Substitutions in a nanobody against an archaeal AsnC/Lrp ligand-binding domain

The target is a transcription regulator AsnC/Lrp ligand binding domain-containing protein from Euryarchaeota, possibly just one domain of it. The site is a helical surface and its neighboring loops, where hydrophobic side chains sit among polar and charged ones.

Target sequence: MEKDEDYERMLSNYYGEDQVMALIMLKIDTKEAEAIAHTVSQFEKVEDLFMVTGDVDIILKARFDNYKNLKSFVLDSLAPVKGIKETKTMMVVTAFKEGNQLLVPSEAKS

Starting nanobody (VHH): QVQLQESGGGLVQAGGSLRLSCAASGSSSRIISGGWYRQAPGKQREFVAISSDYVTNYAGSVKGRFTISRDNAKNTVYLQMNSLEPEDTAVYYCNVYISSSVYWGQGTQVTVSA

Backbone model:
Amino acid sequence: MEKDEDYERMLSNYYGEDQVMALIMLKIDTKEAEAIAHTVSQFEKVEDLFMVTGDVDIILKARFDNYKNLKSFVLDSLAPVKGIKETKTMMVVTAFKEGNQLLVPSEAKS
Amino acid sequence: QVQLQESGGGLVQAGGSLRLSCAASGSSSRIISGGWYRQAPGKQREFVAISSDYVTNYAGSVKGRFTISRDNAKNTVYLQMNSLEPEDTAVYYCNVYISSSVYWGQGTQVTVSA
Repeated sequence: MEKDEDYERMLSNYYGEDQVMALIMLKIDTKEAEAIAHTVSQFEKVEDLFMVTGDVDIILKARFDNYKNLKSFVLDSLAPVKGIKETKTMMVVTAFKEGNQLLVPSEAKS
Repeated sequence: QVQLQESGGGLVQAGGSLRLSCAASGSSSRIISGGWYRQAPGKQREFVAISSDYVTNYAGSVKGRFTISRDNAKNTVYLQMNSLEPEDTAVYYCNVYISSSVYWGQGTQVTVSA
């Protein structure tokens, strides 16, 4: 019990309290979707951005120091973008592979 | 076809100001989106600012000190850089979206001495 609590505190200090990664889905109501995608792909926090098929138009991946900064990005950076109709944020629980690299769970998430 | 002319870089002391310009020629279309990136020695290129028809946005490290703008009559993007610090030293590249294509400038050196 005490050892398990120390281990979980260590993981929280390393990953959980401060860093978040999100997949953010955008619905765009305009023929100018490519120009909007180009604009949003330039934002500092956007690591990846794809135009996709289906019910949404864009999926982007972004990373933040904490949830407050994620919230600020959505409200202060994405919401002002003319042409974005909907934003849906999905926080990443665990990243198993990123950038064609398996993520090692030994010191990171397992 | 589309050519970008960057200007306004140079050497300045900390606390000083510079204004970068990026003029697009060779197209009758106007700039839809213009932005600035910078690359310091040994570092990856990083976003600085963007001005588009859809939004204006800044990197956190420059917000409040830098101002991006566009002049549609001159097809030119500007970056006003105030309160410069040595950490702003980099080659600055403009990037524009015009005529449904993206173009990059050749870069202009900004050096901020202590």

Structures and outcomes here are computed, not measured, and each effect comes from comparing predicted interfaces. Numbering runs sequentially along each chain, and all substitutions are in the binder.

At the start, the binder's CDR2 lies along target E32, A35, I36, T39, F43, S77 and P80 to K82. Its framework meets target Q42 and E44, and its CDR3 meets target A35 and H38. Each step is compared with the working design, meaning the best one so far.

1. Checked S33T/N95F/Y97H in silico; it looks like a major binder downgrade. In the binder, CDR3 Y97 rests against target A35 and H38, CDR1 S33 grazes target H38 and T39, and CDR3 N95 grazes target H38 and Q42. The variant cannot be placed reliably. A smaller ring at 97 or added bulk beside the helix could be responsible, and the starting design stays.

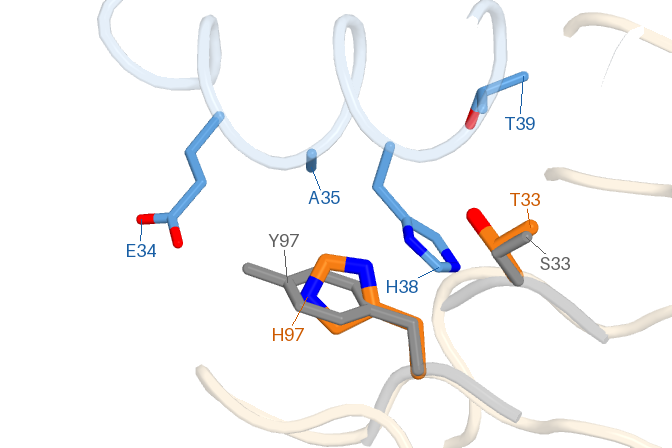
Y97H and S33T overlaid on the earlier pose near target A35, H38 and T39, with old side chains gray, new ones orange and target residues blue. Here and below, any dashes link polar atoms that lie close in one sampled model; a bond that most other predictions lack is treated as absent in the text.

2. S33L/Y54V/V102S in the binder is expected to lower affinity for the target sharply. Binder Y54, in CDR2, lies against target E32, A35, I36 and K82, with a hydrogen bond to E32 and a backbone-to-backbone one to K82. Binder V102, in CDR3, touches target H38. The variant gives up a ring and a hydrophobic contact while enlarging position 33. With no dependable pose to separate these effects, all three are dropped.

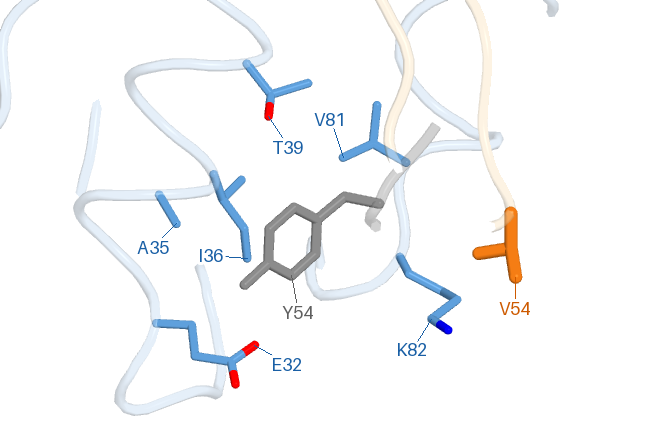
Y54V overlaid on the earlier pose near target E32, A35, I36 and K82.

3. For the binder in complex with the target, G34A/S100R/S101T is a predicted affinity-enhancing change. None of the old residues holds a steady target contact. The new R100 in CDR3 forms a salt bridge with target E34, while binder A34 in CDR1 and T101 in CDR3 stay uninvolved. The charge pair is the visible difference, but alanine and threonine could also help by restricting the backbone. All three enter the working design.

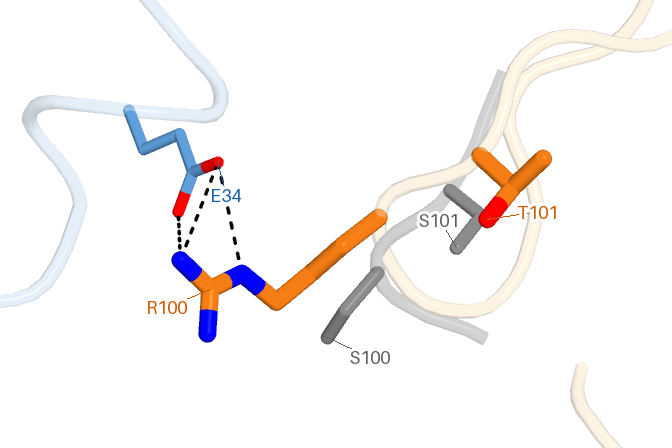
S100R and S101T, shown with target E34.

4. Checked Y97R in silico; it looks like a big downgrade. The tyrosine's contacts with target A35 and H38 give way to a complex too uncertain to interpret. Since this is a lone substitution, it points directly at binder position 97. A flexible, charged chain probably cannot replace a flat ring there, even with acidic target E34 nearby. Y97 stays.

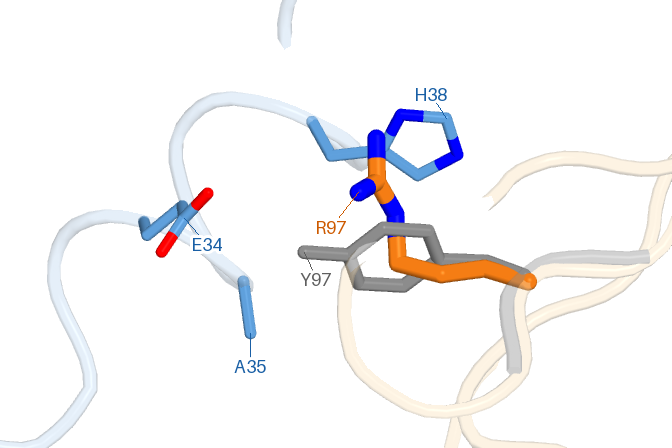
Y97R overlaid on the earlier pose near target E34, A35 and H38.

5. Y54F/T101V is expected to raise affinity for the target. Binder F54 keeps the tyrosine's contacts with target E32, A35, I36 and K82, including the backbone bond. The hydroxyl's bond to target E32 is already absent in the working design, so removing that group may cost little. Binder position 101 has no steady contact before or after. The contacts don't explain the gain, and both substitutions carry forward together.

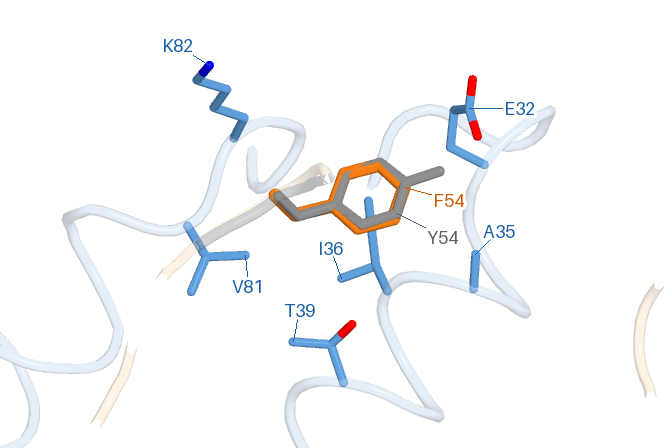
Y54F beside target E32, A35, I36 and K82.

6. In the complex, Y97F is predicted to be strongly affinity-reducing. The binder's ring still meets target A35 and H38, but the backbone hydrogen bond from framework G60 to target E44 disappears at the other end of the site. Removing the hydroxyl may shift how the whole nanobody sits, although that group has no identified bond to the target. The working design is unchanged.

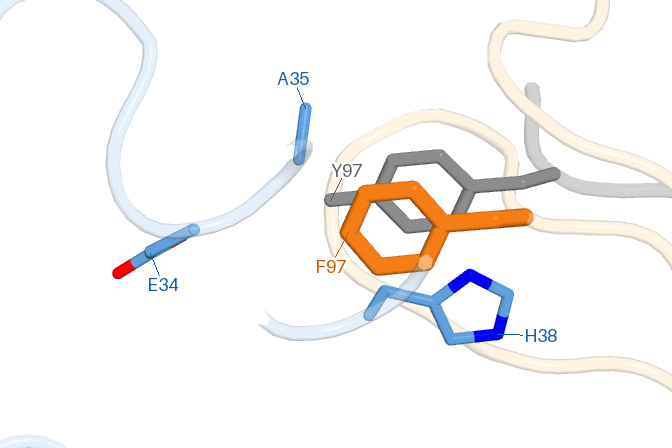
Y97F beside target E34, A35 and H38.

7. Checked I32L/Y97K in silico; it looks like a severe downgrade. Binder I32, in CDR1, only brushes target A35, whereas Y97 sits against both target A35 and H38. No trustworthy pose emerges. Lysine plausibly shares arginine's problem from step 4, though the leucine may contribute. Neither is kept.

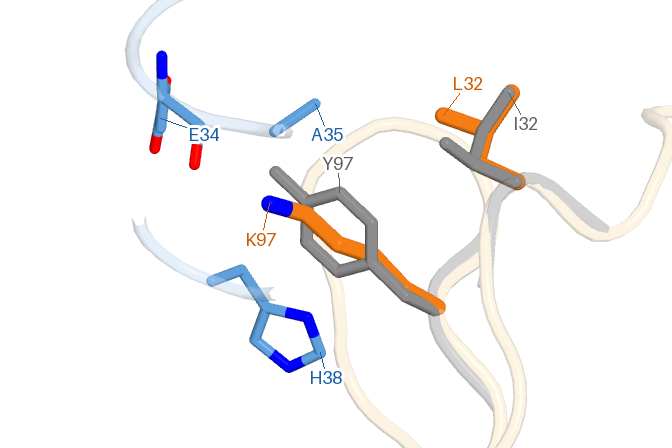
Y97K and I32L overlaid on the earlier pose near target E34, A35 and H38.

8. R100G is expected to leave affinity for the target about intact. The salt bridge with target E34 goes, and the glycine makes no steady contact. Exposed charge pairs often contribute little because water competes for both partners, which may apply here. This also casts doubt on the arginine as the source of the gain in step 3. With nothing gained, the binder retains R100.

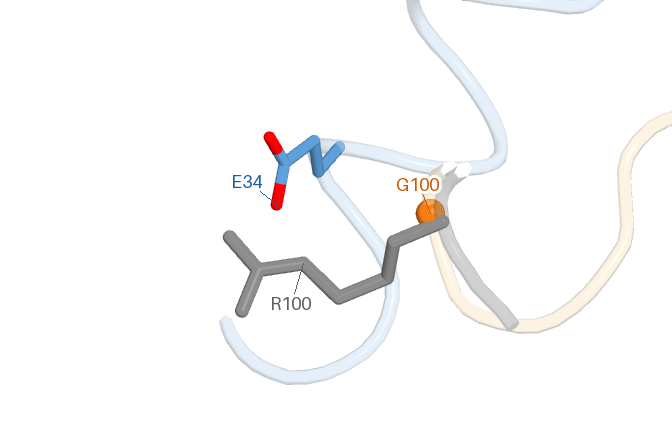
R100G, shown with target E34.

9. For the bound nanobody, A59R is a predicted affinity-enhancing change. The CDR2 alanine hardly reaches target E44, while arginine lies along it and forms a salt bridge. Binder framework F47 also gains contact with target F43, and binder N95 loses a hydrogen bond to target Q42. A long, positive side chain appears to suit this spot by supplying both surface contact and complementary charge. R59 joins the working design.

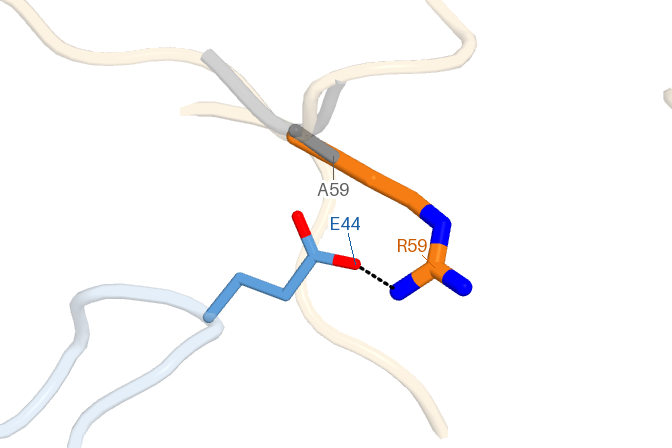
A59R beside target E44.

10. Checked V55F/R59L/Y97D in silico; it looks like a major downgrade. Binder V55, in CDR2, fits against hydrophobic target F43, P80 and V81, where phenylalanine may be too large. Leucine at 59 cannot pair with the charge of target E44, and aspartate at 97 replaces the ring with an acid near target E34. The pose is unresolved, so any of these could matter, and none is kept.

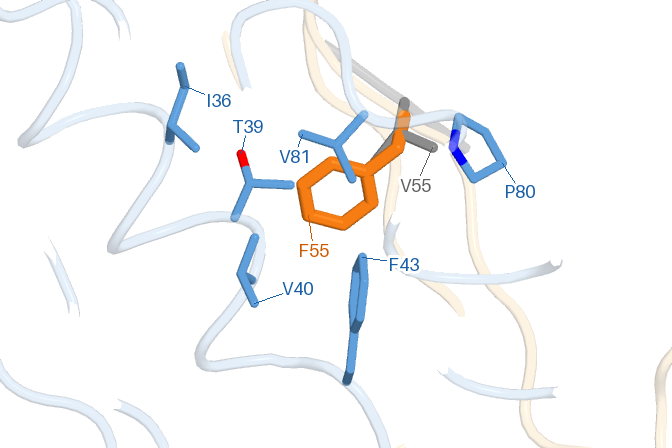
V55F overlaid on the earlier pose near target F43, P80 and V81.

11. Y97F, now with R59 present, is expected to lower affinity for the target. The drop is clear but smaller than in step 6. Binder F97 again touches target A35 and H38, and this time no contact is lost elsewhere. The contacts leave the penalty unexplained, but both backgrounds favor tyrosine, which stays.

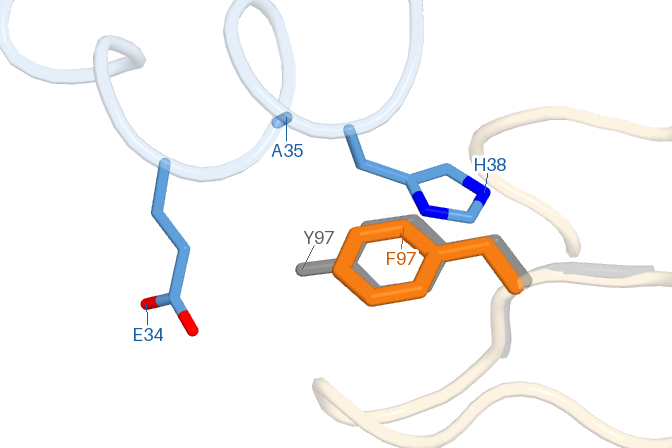
Y97F near target E34, A35 and H38.

12. In the complex, I32V/F54L is predicted to be strongly affinity-reducing. It shortens the binder residue that skims target A35 and removes the ring lying against target E32, A35, I36 and K82. The resulting placement is unreliable. Leucine is hydrophobic but lacks a broad, flat face, which may matter here, though the valine's effect cannot be separated. Both are dropped.

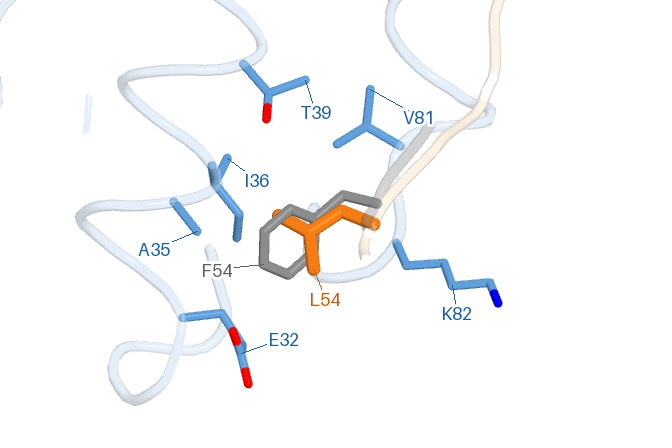
F54L near target E32, A35, I36 and K82.

13. Checked F54V in silico; it looks like a big downgrade. Valine keeps the same target partners and the backbone bond to target K82, and it adds target V81. Binder V55 picks up target T39. Meanwhile binder Y97 leaves target A35 to contact and hydrogen-bond with target E34, and binder R100 loses its salt bridge. The smaller side chain seems to let the interface settle differently, and the new contacts don't compensate. F54 stays.

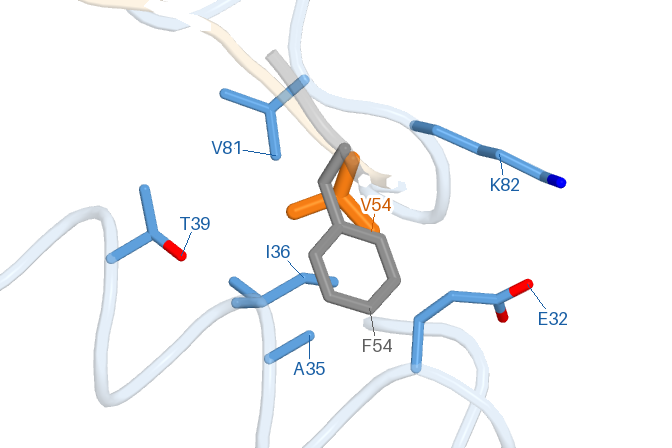
F54V among target E32, A35, I36, V81 and K82.

14. F54Y/V55T/R100K is expected to leave affinity roughly intact. Binder Y54 keeps the ring's contacts and hydrogen-bonds to target E32. Binder T55, shaped much like valine, holds target F43 and V81 but loses P80, and binder K100 preserves the salt bridge with target E34. Binder V102 loses touch with target H38. These conservative swaps appear tolerated together, though gains and losses could be canceling. The working design is unchanged.

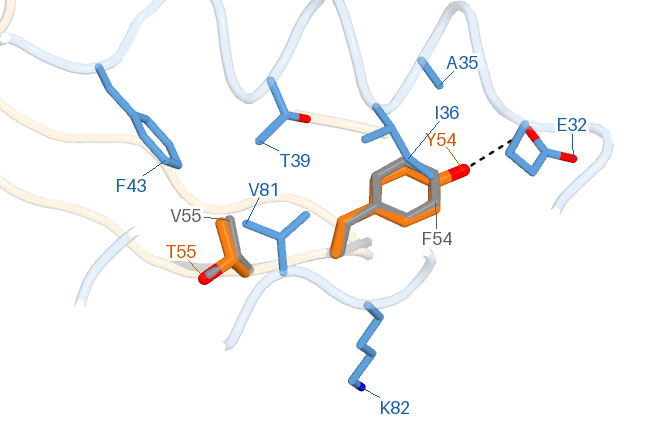
F54Y and V55T near target E32, I36, F43, V81 and K82.

15. For the bound nanobody, D53P/Y97H is predicted to be strongly affinity-reducing. Binder D53, in CDR2, makes only glancing contact with target K82, but proline could distort the backbone just before F54. Histidine offers target A35 and H38 a smaller, more polar ring than tyrosine does. There is no credible pose to test either idea, and neither substitution is kept.

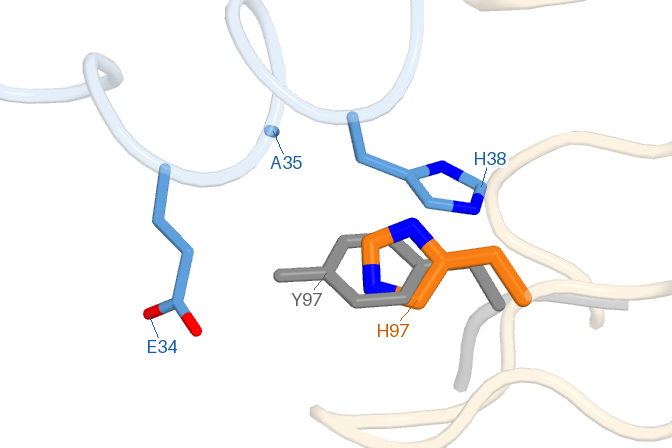
Y97H overlaid on the earlier pose near target E34, A35 and H38.

16. Checked S52N/F54P in silico; it looks like a severe downgrade. Binder S52, in CDR2, sits close against target T39 and hydrogen-bonds to it, a fit that the longer asparagine may upset. Proline at 54 removes the aromatic ring and constrains the backbone that pairs with target K82. The variant cannot be positioned with confidence, so these explanations are tentative. Both are dropped.

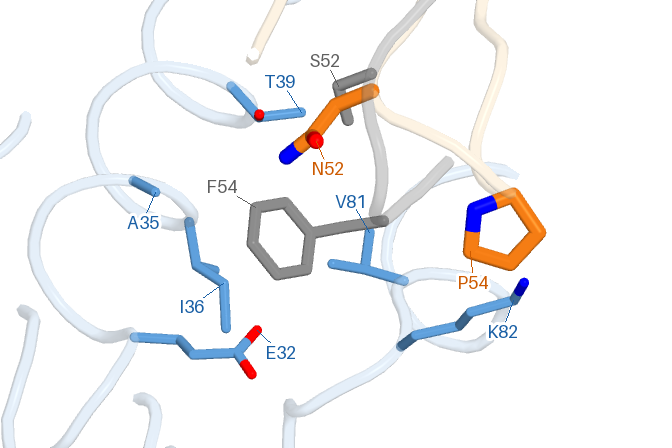
F54P and S52N overlaid on the earlier pose near target A35, I36, T39 and K82.

17. F54I/R59G is expected to lower affinity for the target sharply. The binder loses its ring near target A35 and I36 along with the side chain that pairs with target E44, and no reliable pose remains. Isoleucine may share valine's shortcomings from step 13, while glycine removes the arginine that helped in step 9. The working design stands.

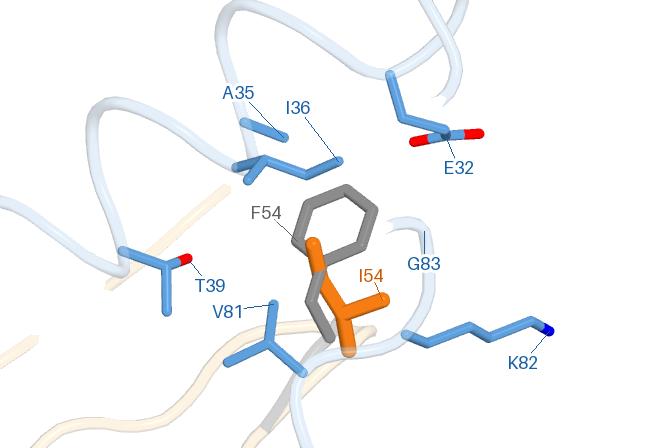
F54I near target E32, A35, I36 and K82.

The best design overall comes from step 9 and carries G34A/Y54F/A59R/S100R/S101V relative to the start. It is predicted to bind far better than the starting nanobody, with moderate confidence in the modelled interface.

Final sequence: QVQLQESGGGLVQAGGSLRLSCAASGSSSRIISAGWYRQAPGKQREFVAISSDFVTNYRGSVKGRFTISRDNAKNTVYLQMNSLEPEDTAVYYCNVYISRVVYWGQGTQVTVSA

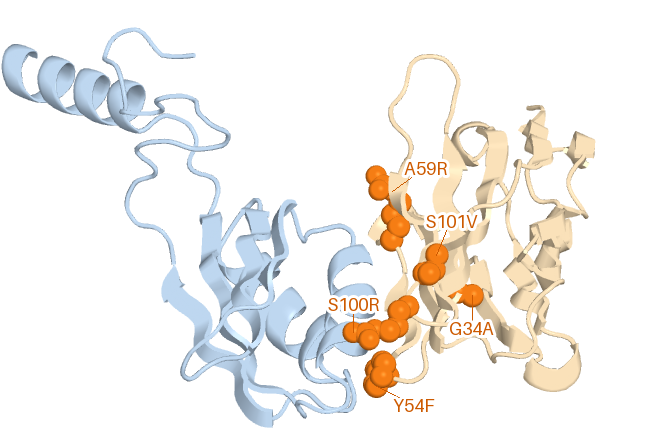
The whole final complex, with the target pale blue, the binder pale orange and side chains that differ from the start as orange spheres.

The predictions favor a binder with two aromatic anchors. Position 97 wants tyrosine against target A35 and H38, and even phenylalanine falls short. Position 54 wants phenylalanine or tyrosine against target E32, A35, I36 and K82, with its backbone paired to K82. Arginine is favored over alanine at binder 59, facing target E44, whereas the positive charge at binder 100 looks optional.

The best model also keeps a small hydrogen-bonding serine at binder 52 against target T39 and a compact valine at binder 55 against target F43, P80 and V81, though neither is varied alone. Binder Y37, F47, I50, N57 and G60 supply further contacts around target T39, Q42 to E44 and S77, and are never substituted. The predictions argue most clearly against replacing Y97 or putting a nonaromatic residue at 54. Prolines in CDR2 and extra bulk at 33, 52, 55 or 95 are also suspect, but they appear only alongside a change to one of the two anchors.